Student: The target is a transposase family protein from Limosilactobacillus reuteri.

Target sequence: MDNDTRTLLNLTDPHLNFPHHWLKYKTIKKVRLAQISCTLSYTPRACPNCGVINRGQILKYGFYQAKHKYGQFRAQPLMLLVKTQRFQCPDCHTTFNATSYLF

Starting nanobody: QVQLVESGGGLVQAGGSLRLSCAASGRTFSIYEMGWFRQAPGKEREIVGAIDWKSGRTYYADSVRGRVTISRDYAQNTVYLQMNSLKPEDTAVYYCAAATNPPLDTLDWEKYYDYWGQGTQVTVSS

This is the structural model for those sequences.
């Protein structure tokens, strides 16, 4: 995804990474919609549940496929398909997802 | 430009308690986060814990959780480190630090902080 398109769609979170084939169109229940695929991942500073500081002990714990309605793209409804990094805190044994201020 | 002055260090018996204070002055409105660090002889400086300045949310290293509490007096621009159940391995120079930039995506907590106090010695005897 080029910088102009990213700016136009307000997809400015640097933790979003877009594959080569990031745009697809699909018809679901007789409605054509645009789908943009990306991955959301970062190194969390602390566990959001217990507050323990991450010193390298918070584990990556697979991915969660999130779907977000994100307005329109070229007059069609836009869905973001976000491969969201999951984490596990070893201290409190909870899991949590990466987050973005865009959603 | 932020200046930080620690106080409250000293000699304490194992199992005892100590409260450190850090008074901030200067452009304190620019502070995002305050942190406590410590450096034992021959070891790298390590984070003890941090407090988000506006929300008051606290974060602690796993090595000290349950034994330390960070609090703040927002009106006095002062942060505290309450340490309980002290052990000889807690012997270190303790530093107060302030961050005046938004958090970065890094495990190097020390690089986030741009202002530092002089340090205060804590010695825990057996």
């Amino acid at each position: 995804m080029d910088n102009d398109t990213r700016t136009l769609l307000n997809l400015t979170d640097p933790h979003l990474n877009f594959p080569h084939h990031w745009l697809k169109y699909k018809t679901i229940k007789k409605v054509r919609l645009a789908q943009i695929s990306c991955t959301l991942s970062y190194t969390p500073r602390a566990c959001p549940n217990c507050g323990v500081i991450n010193r390298g002990q918070i584990l990556k714990y697979g991915f969660y496929q999130a779907k977000h309605k994100y307005g329109q793209f070229r007059a069609q409804p836009l869905m973001l398909l976000v491969k969201t990094q999951r984490f596990q805190c070893p201290d409190c044994h909870t899991t949590f997802n990466a987050t973005s201020y865009l959603f | 430009q932020v200046q930080l002055v620690e106080s409250g260090g000293g000699l304490v018996q194992a199992g005892g308690s100590l409260r450190l204070s850090c008074a901030a002055s200067g452009r304190t409105f620019s502070i995002y986060e305050m942190g406590w660090f410590r450096q034992a002889p021959g070891k790298e400086r390590e984070i003890v814990g941090a407090i988000d300045w506006k929300s008051g949310r606290t974060y602690y290293a796993d090595s000290v959780r349950g034994r330390v509490t960070i609090s703040r007096d927002y009106a006095q621009n002062t942060v505290y480190l309450q340490m309980n159940s002290l052990k000889p391995e807690d012997t270190a120079v303790y530093y107060c630090a302030a961050a005046t930039n938004p958090p970065l995506d890094t495990l190097d907590w020390e690089k986030y902080y741009d202002y530092w106090g002089q340090g205060t010695q804590v010695t825990v005897s057996s």

Tutor: All structures and binding outcomes here come from predictions, with nothing measured.

Student: Numbering each chain sequentially, is the nanobody edit L107Y likely to hurt the interaction?

Tutor: Yes, it likely hurts. L107, in CDR3, rests against target T43 and N54. With tyrosine there is no reliable pose, perhaps because the ring is too bulky for that spot.

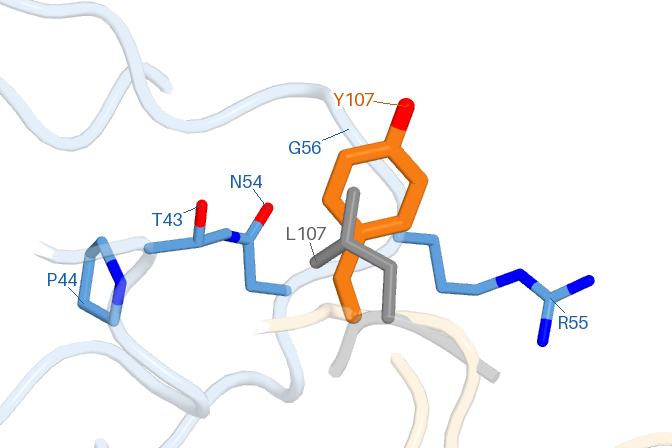
L107Y near target T43, N54 and R55, with the old side chain gray, the new one orange and target residues blue. Dashes in these pictures mark polar contacts in a single prediction; the description keeps to bonds found in a majority of the models.

Student: Is W109I a favourable change?

Tutor: No, it is predicted to be unfavourable. W109 in CDR3 lies against target R45 and I53 and hydrogen bonds to the N54 backbone. Isoleucine lacks both the broad ring and its hydrogen bond donor, which may explain why no convincing pose emerges.

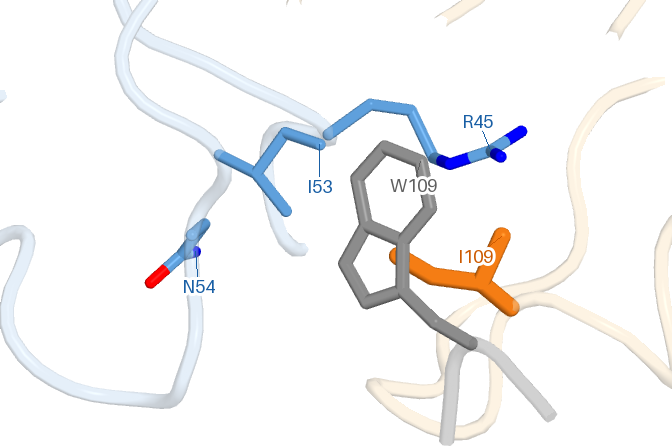
W109I beside target R45, I53 and N54.

Student: Does R57K/L104G weaken binding?

Tutor: No, it strengthens predicted binding. In CDR2, R57's hydrogen bond to the target P48 backbone gives way to a light touch from lysine. In CDR3, G104 grazes target R45, where leucine had no steady contact. W109 switches its hydrogen bond from the target's N54 backbone to R45's, and D105 loses one to the target T43 backbone. Glycine may let the loop resettle, but neither edit can be credited alone. Both are carried forward.

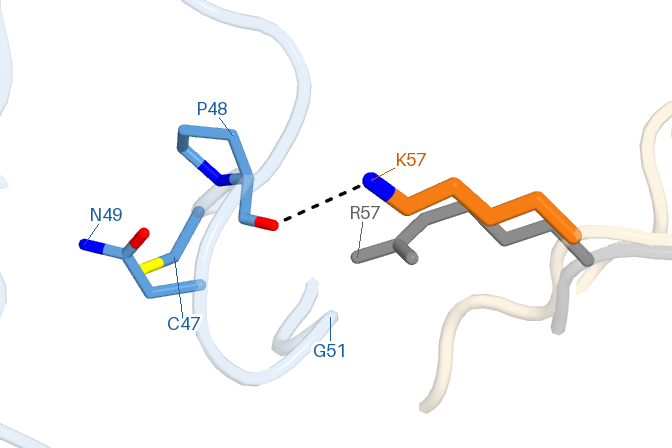
R57K near target P48, N49 and G51.

Student: Does E33R/D105W make the nanobody bind better?

Tutor: No, predicted binding is far worse, with no reliable pose. E33 in CDR1 forms a salt bridge with target R45, so arginine would replace attraction with repulsion. That is a plausible cause, though tryptophan might also crowd target H15, Y42 and T43, which D105 only brushes.

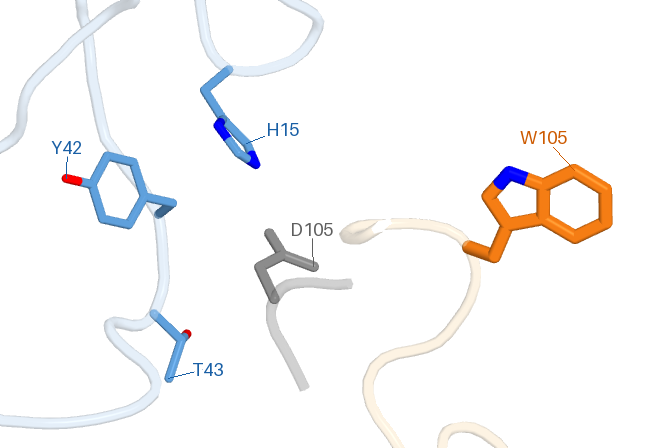
D105W, laid onto the earlier design's pose, near target H15, Y42 and T43.

Student: Is binding enhanced by D105Q/W109Q?

Tutor: No, it is predicted to be greatly diminished, and the nanobody finds no convincing placement. D105 has only light contacts to lose, whereas W109 covers target R45 and I53. I suspect the missing ring, although the edits aren't separated.

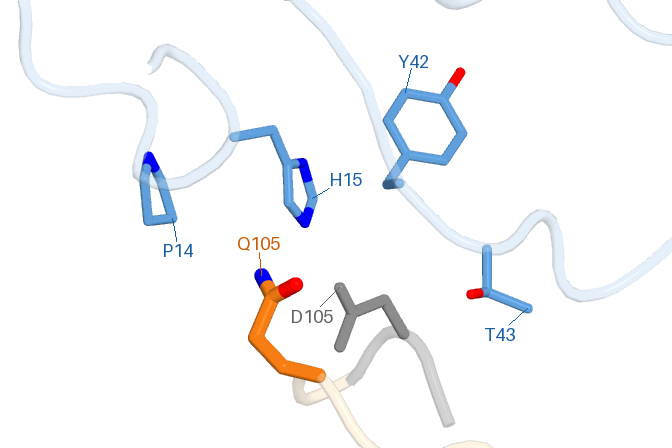
D105Q, laid onto the earlier design's pose, near target H15, Y42 and T43.

Student: Is D105H likely to hurt the interaction?

Tutor: No, it should actually help. Where aspartate only skims the target, histidine settles against its H15 and Y42. A compact ring probably suits these aromatic neighbours better than a small charged group does. D105H joins the best design so far.

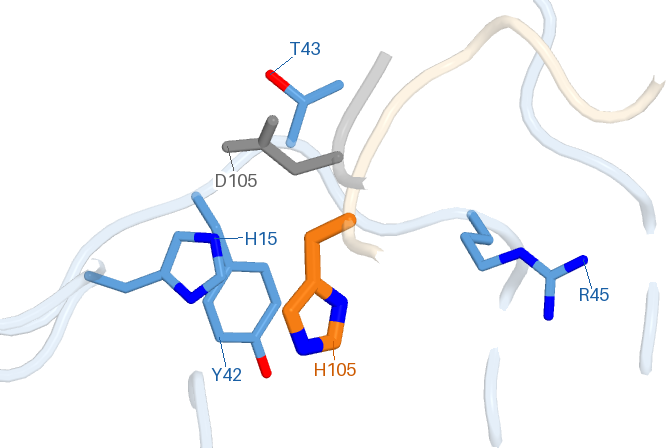
D105H beside target H15, Y42, T43 and R45.

Student: Is K57R/W109R favourable?

Tutor: No, the prediction is strongly unfavourable, without a dependable pose. In the best design so far, K57 leans on target P48 and hydrogen bonds to its backbone. Arginine managed that bond in the starting design, so W109R is the likelier culprit: it removes the ring and puts a positive charge beside target R45.

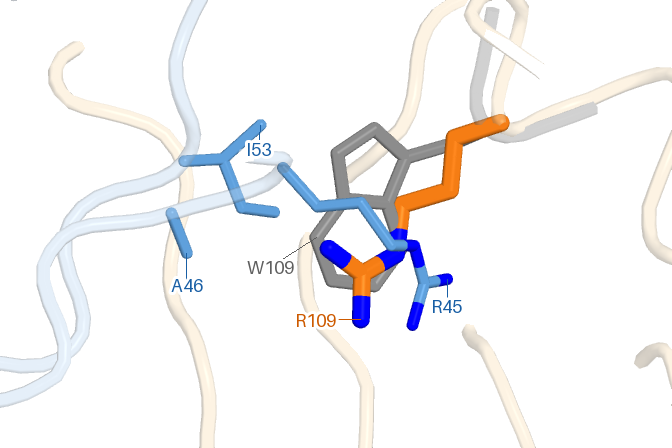
W109R, laid onto the earlier design's pose, near target R45, A46 and I53.

Student: Does L107I weaken binding?

Tutor: No, predicted binding looks unaffected. Isoleucine meets target T43 and N54 just as leucine does, so a similarly sized hydrophobic side chain seems acceptable here. With nothing gained, L107 stays.

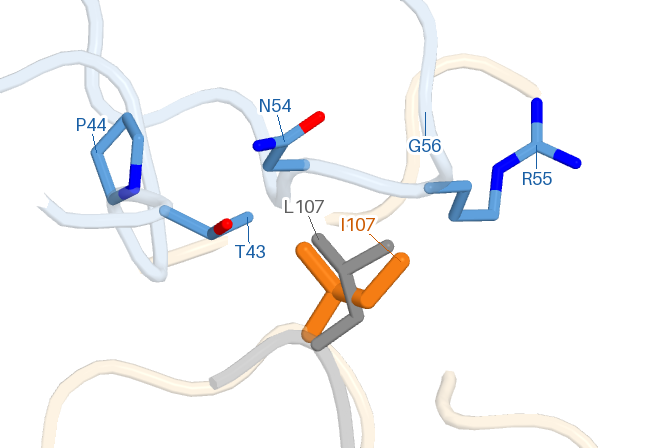
L107I near target T43, N54 and R55.

Student: Does K57M/Y59N improve binding?

Tutor: No, it is expected to bind far worse, and no trustworthy pose appears. Methionine's side chain can't donate a hydrogen bond to the target P48 backbone. Small, polar asparagine is also a poor substitute for CDR2's Y59, which spreads over target A46, G51 and I53. Either loss could matter.

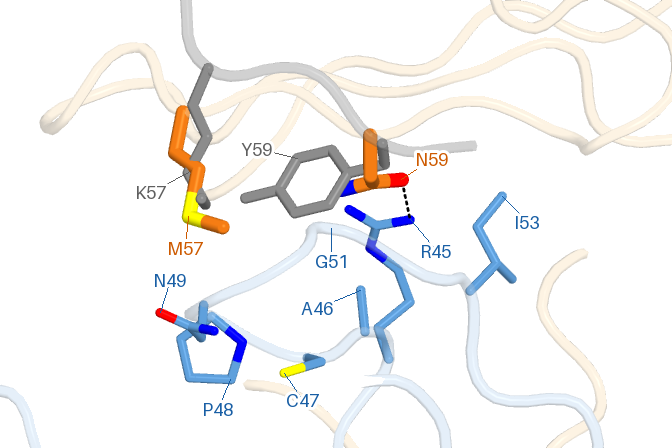
Y59N and K57M near target A46, P48, G51 and I53.

Student: Is binding enhanced by Y59V/T106R?

Tutor: No, it falls sharply in the prediction. Valine still reaches target A46, G51 and I53, and R106 in CDR3 grazes target T43 and R45 as threonine does. However, K57 and W109 lose their hydrogen bonds to the target backbone. The smaller valine or the added charge near R45 may unsettle the fit.

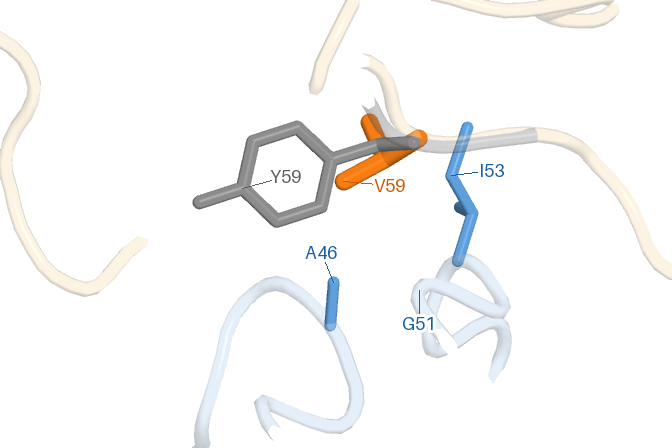
Y59V against target A46, G51 and I53.

Student: Is T58W/A99I likely to hurt?

Tutor: No, it is predicted to help. W58 in CDR2 only brushes target G51, as threonine did. I99 in CDR3 lightly touches target R45, where alanine had no steady contact, and L107 gains contact with target R55. These small changes don't clearly explain the gain, though the larger side chains may brace the loops. Both edits are kept.

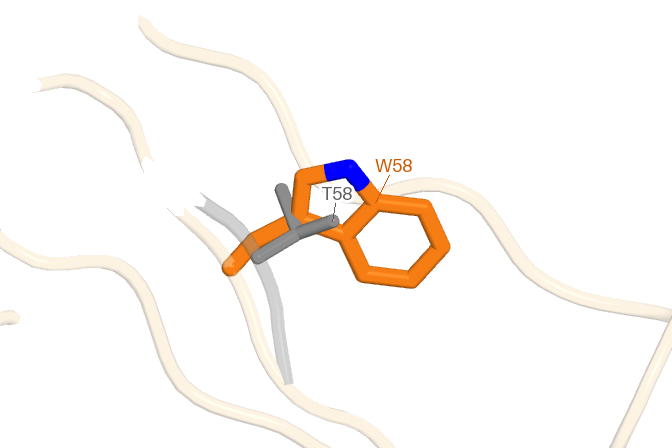
T58W, with no target residue close enough to be drawn.

Student: Is Y59W/L107I a favourable change?

Tutor: No, it is computed to be very unfavourable. W59 keeps tyrosine's partners, but I107 loses target T43 and G56. Framework Y60 gains contact with target C50, yet W109 loses its hydrogen bond to the target R45 backbone. Framework D62 also gives up a salt bridge with target R55 and sits near the like-charged target D91. Since L107I was neutral earlier, the larger ring at 59 is suspect, though the surrounding design has changed since then.

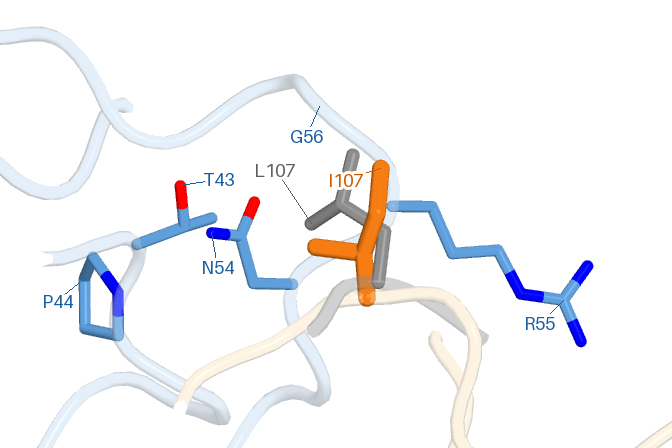
L107I near target T43, N54, R55 and G56.

Student: Does I99Q/W109V weaken binding?

Tutor: Yes, considerably, according to the prediction. Q99 grazes target R45 much as isoleucine does. V109 still touches R45 but loses the hydrogen bond to its backbone and the contact with target I53. Valine seems too short to span that surface, although I99Q may contribute.

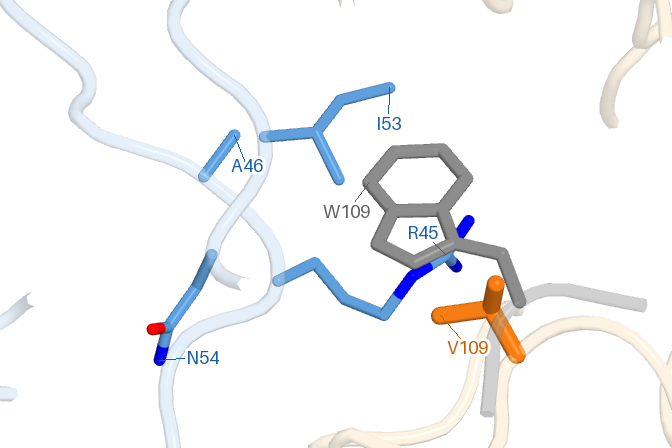
W109V near target R45, A46, I53 and N54.

Student: Does T106L make the nanobody bind better?

Tutor: No, modelled binding is far worse. T106 only skims target T43 and R45, and leucine makes no steady contact. The damage spreads: P103 leaves target R45, L107 leaves target R55, and D62 trades its R55 salt bridge for a place near target D91. Threonine may therefore help hold CDR3 in shape.

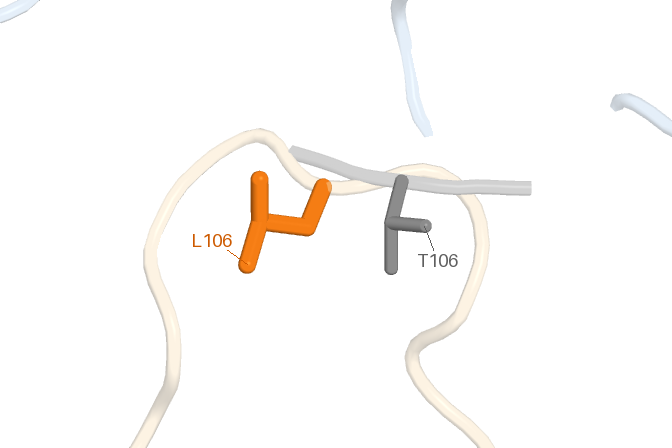
T106L, with no target residue close enough to be drawn.

Student: Is binding enhanced by Y59L/W109Y?

Tutor: No, it is predicted to be diminished. L59 keeps tyrosine's contacts and adds target R45. Y109 touches R45 but loses the backbone hydrogen bond and target I53. The P103, L107 and D62 changes from the last step recur, suggesting a shift of the whole pose that neither edit can be blamed for alone.

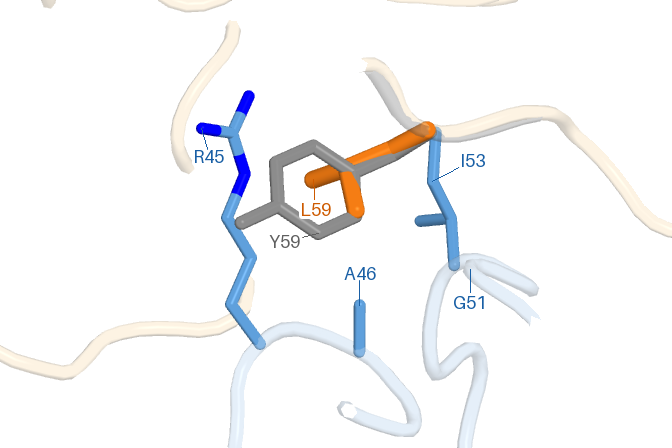
Y59L beside target R45, A46, G51 and I53.

Student: Is H105G/T106S likely to hurt the interaction?

Tutor: Yes, it likely hurts a great deal. Glycine loses target Y42 and hardly reaches target H15, while serine has no steady contact. P103, L107 and D62 suffer as before, despite a new salt bridge between nanobody E110 and target R55. Trimming both side chains probably costs packing and loosens the loop.

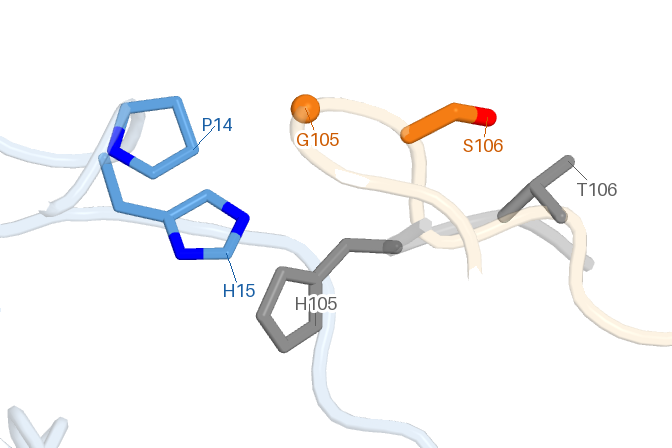
H105G and T106S near target P14 and H15, with the old binder laid onto the new pose.

Student: Is L107E/W109E favourable?

Tutor: No, it is predicted to be highly unfavourable. E107 hydrogen bonds to target T43 but abandons N54, R55 and G56, and E109 makes no steady contact. H105 slips off target H15, P103 leaves target R45, and D62 loses its salt bridge. Even beside the target's arginines, negative charge apparently can't replace this packing.

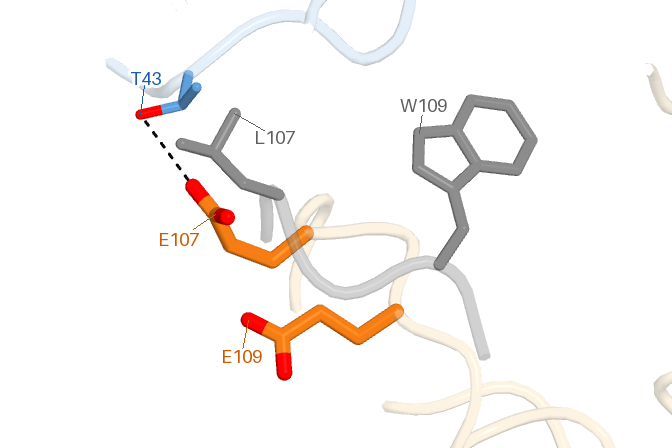
L107E and W109E near target T43, with the old binder laid onto the new pose.

Student: Does Y59K/W109Y weaken binding?

Tutor: Yes, it is expected to. This time Y109 keeps target R45 and I53 and hydrogen bonds to the backbones of R45 and N54. K59 retains tyrosine's partners but brings a positive charge close to target R45. That repulsion is a plausible cause, though W109Y is never tried alone.

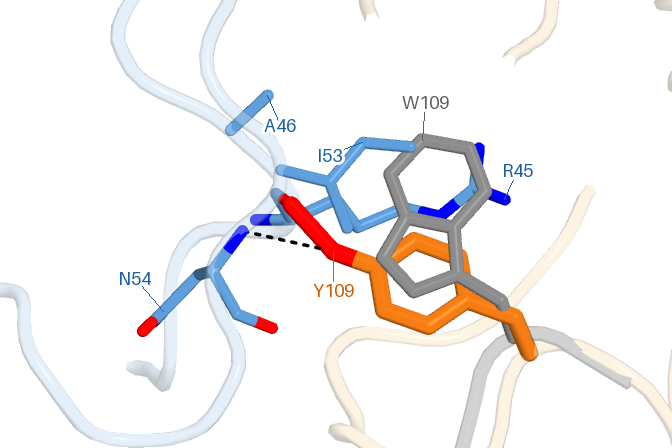
W109Y beside target R45, A46, I53 and N54.

Student: Which design is best overall?

Tutor: The one carrying R57K/T58W/A99I/L104G/D105H. It is predicted to bind far better than the starting nanobody, with moderate confidence in the modelled interface.

Final sequence: QVQLVESGGGLVQAGGSLRLSCAASGRTFSIYEMGWFRQAPGKEREIVGAIDWKSGKWYYADSVRGRVTISRDYAQNTVYLQMNSLKPEDTAVYYCAAITNPPGHTLDWEKYYDYWGQGTQVTVSS

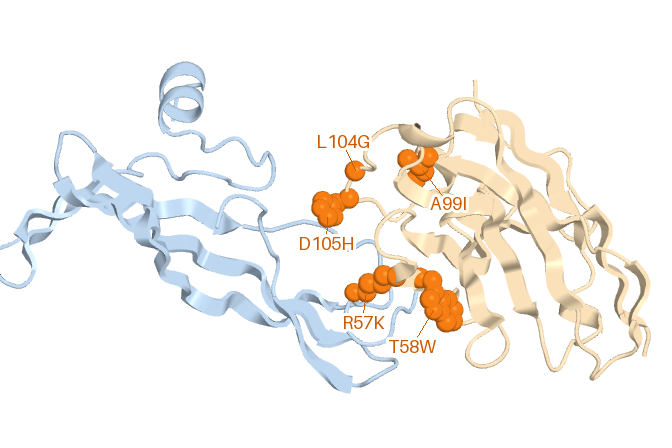
The whole final complex, with the target pale blue, the nanobody pale orange and side chains that differ from the start as orange spheres.

Student: What does this target want from a binder?

Tutor: The predictions favour close packing on its loops, especially around target R45 and I53. On the nanobody, that means a broad aromatic ring with a hydrogen bond donor at 109, preferably tryptophan, and tyrosine at 59 over target A46, G51 and I53. They also favour histidine at 105 against target H15 and Y42, a medium-sized hydrophobic side chain at 107, and threonine at 106. K57, which hydrogen bonds to the target P48 backbone, arrives with G104, and W58 with I99, so each pair is supported only as a pair.

The modelled interface also uses salt bridges from E33 to target R45, D62 to target R55 and R65 to target D91, along with backbone pairing between Y60 and target G51 and I53. None of these positions is tested alone. The predictions argue against added positive charge near target R45, small or charged side chains at 109, tyrosine at 107, and treating a lightly touching residue like T106 as free to change.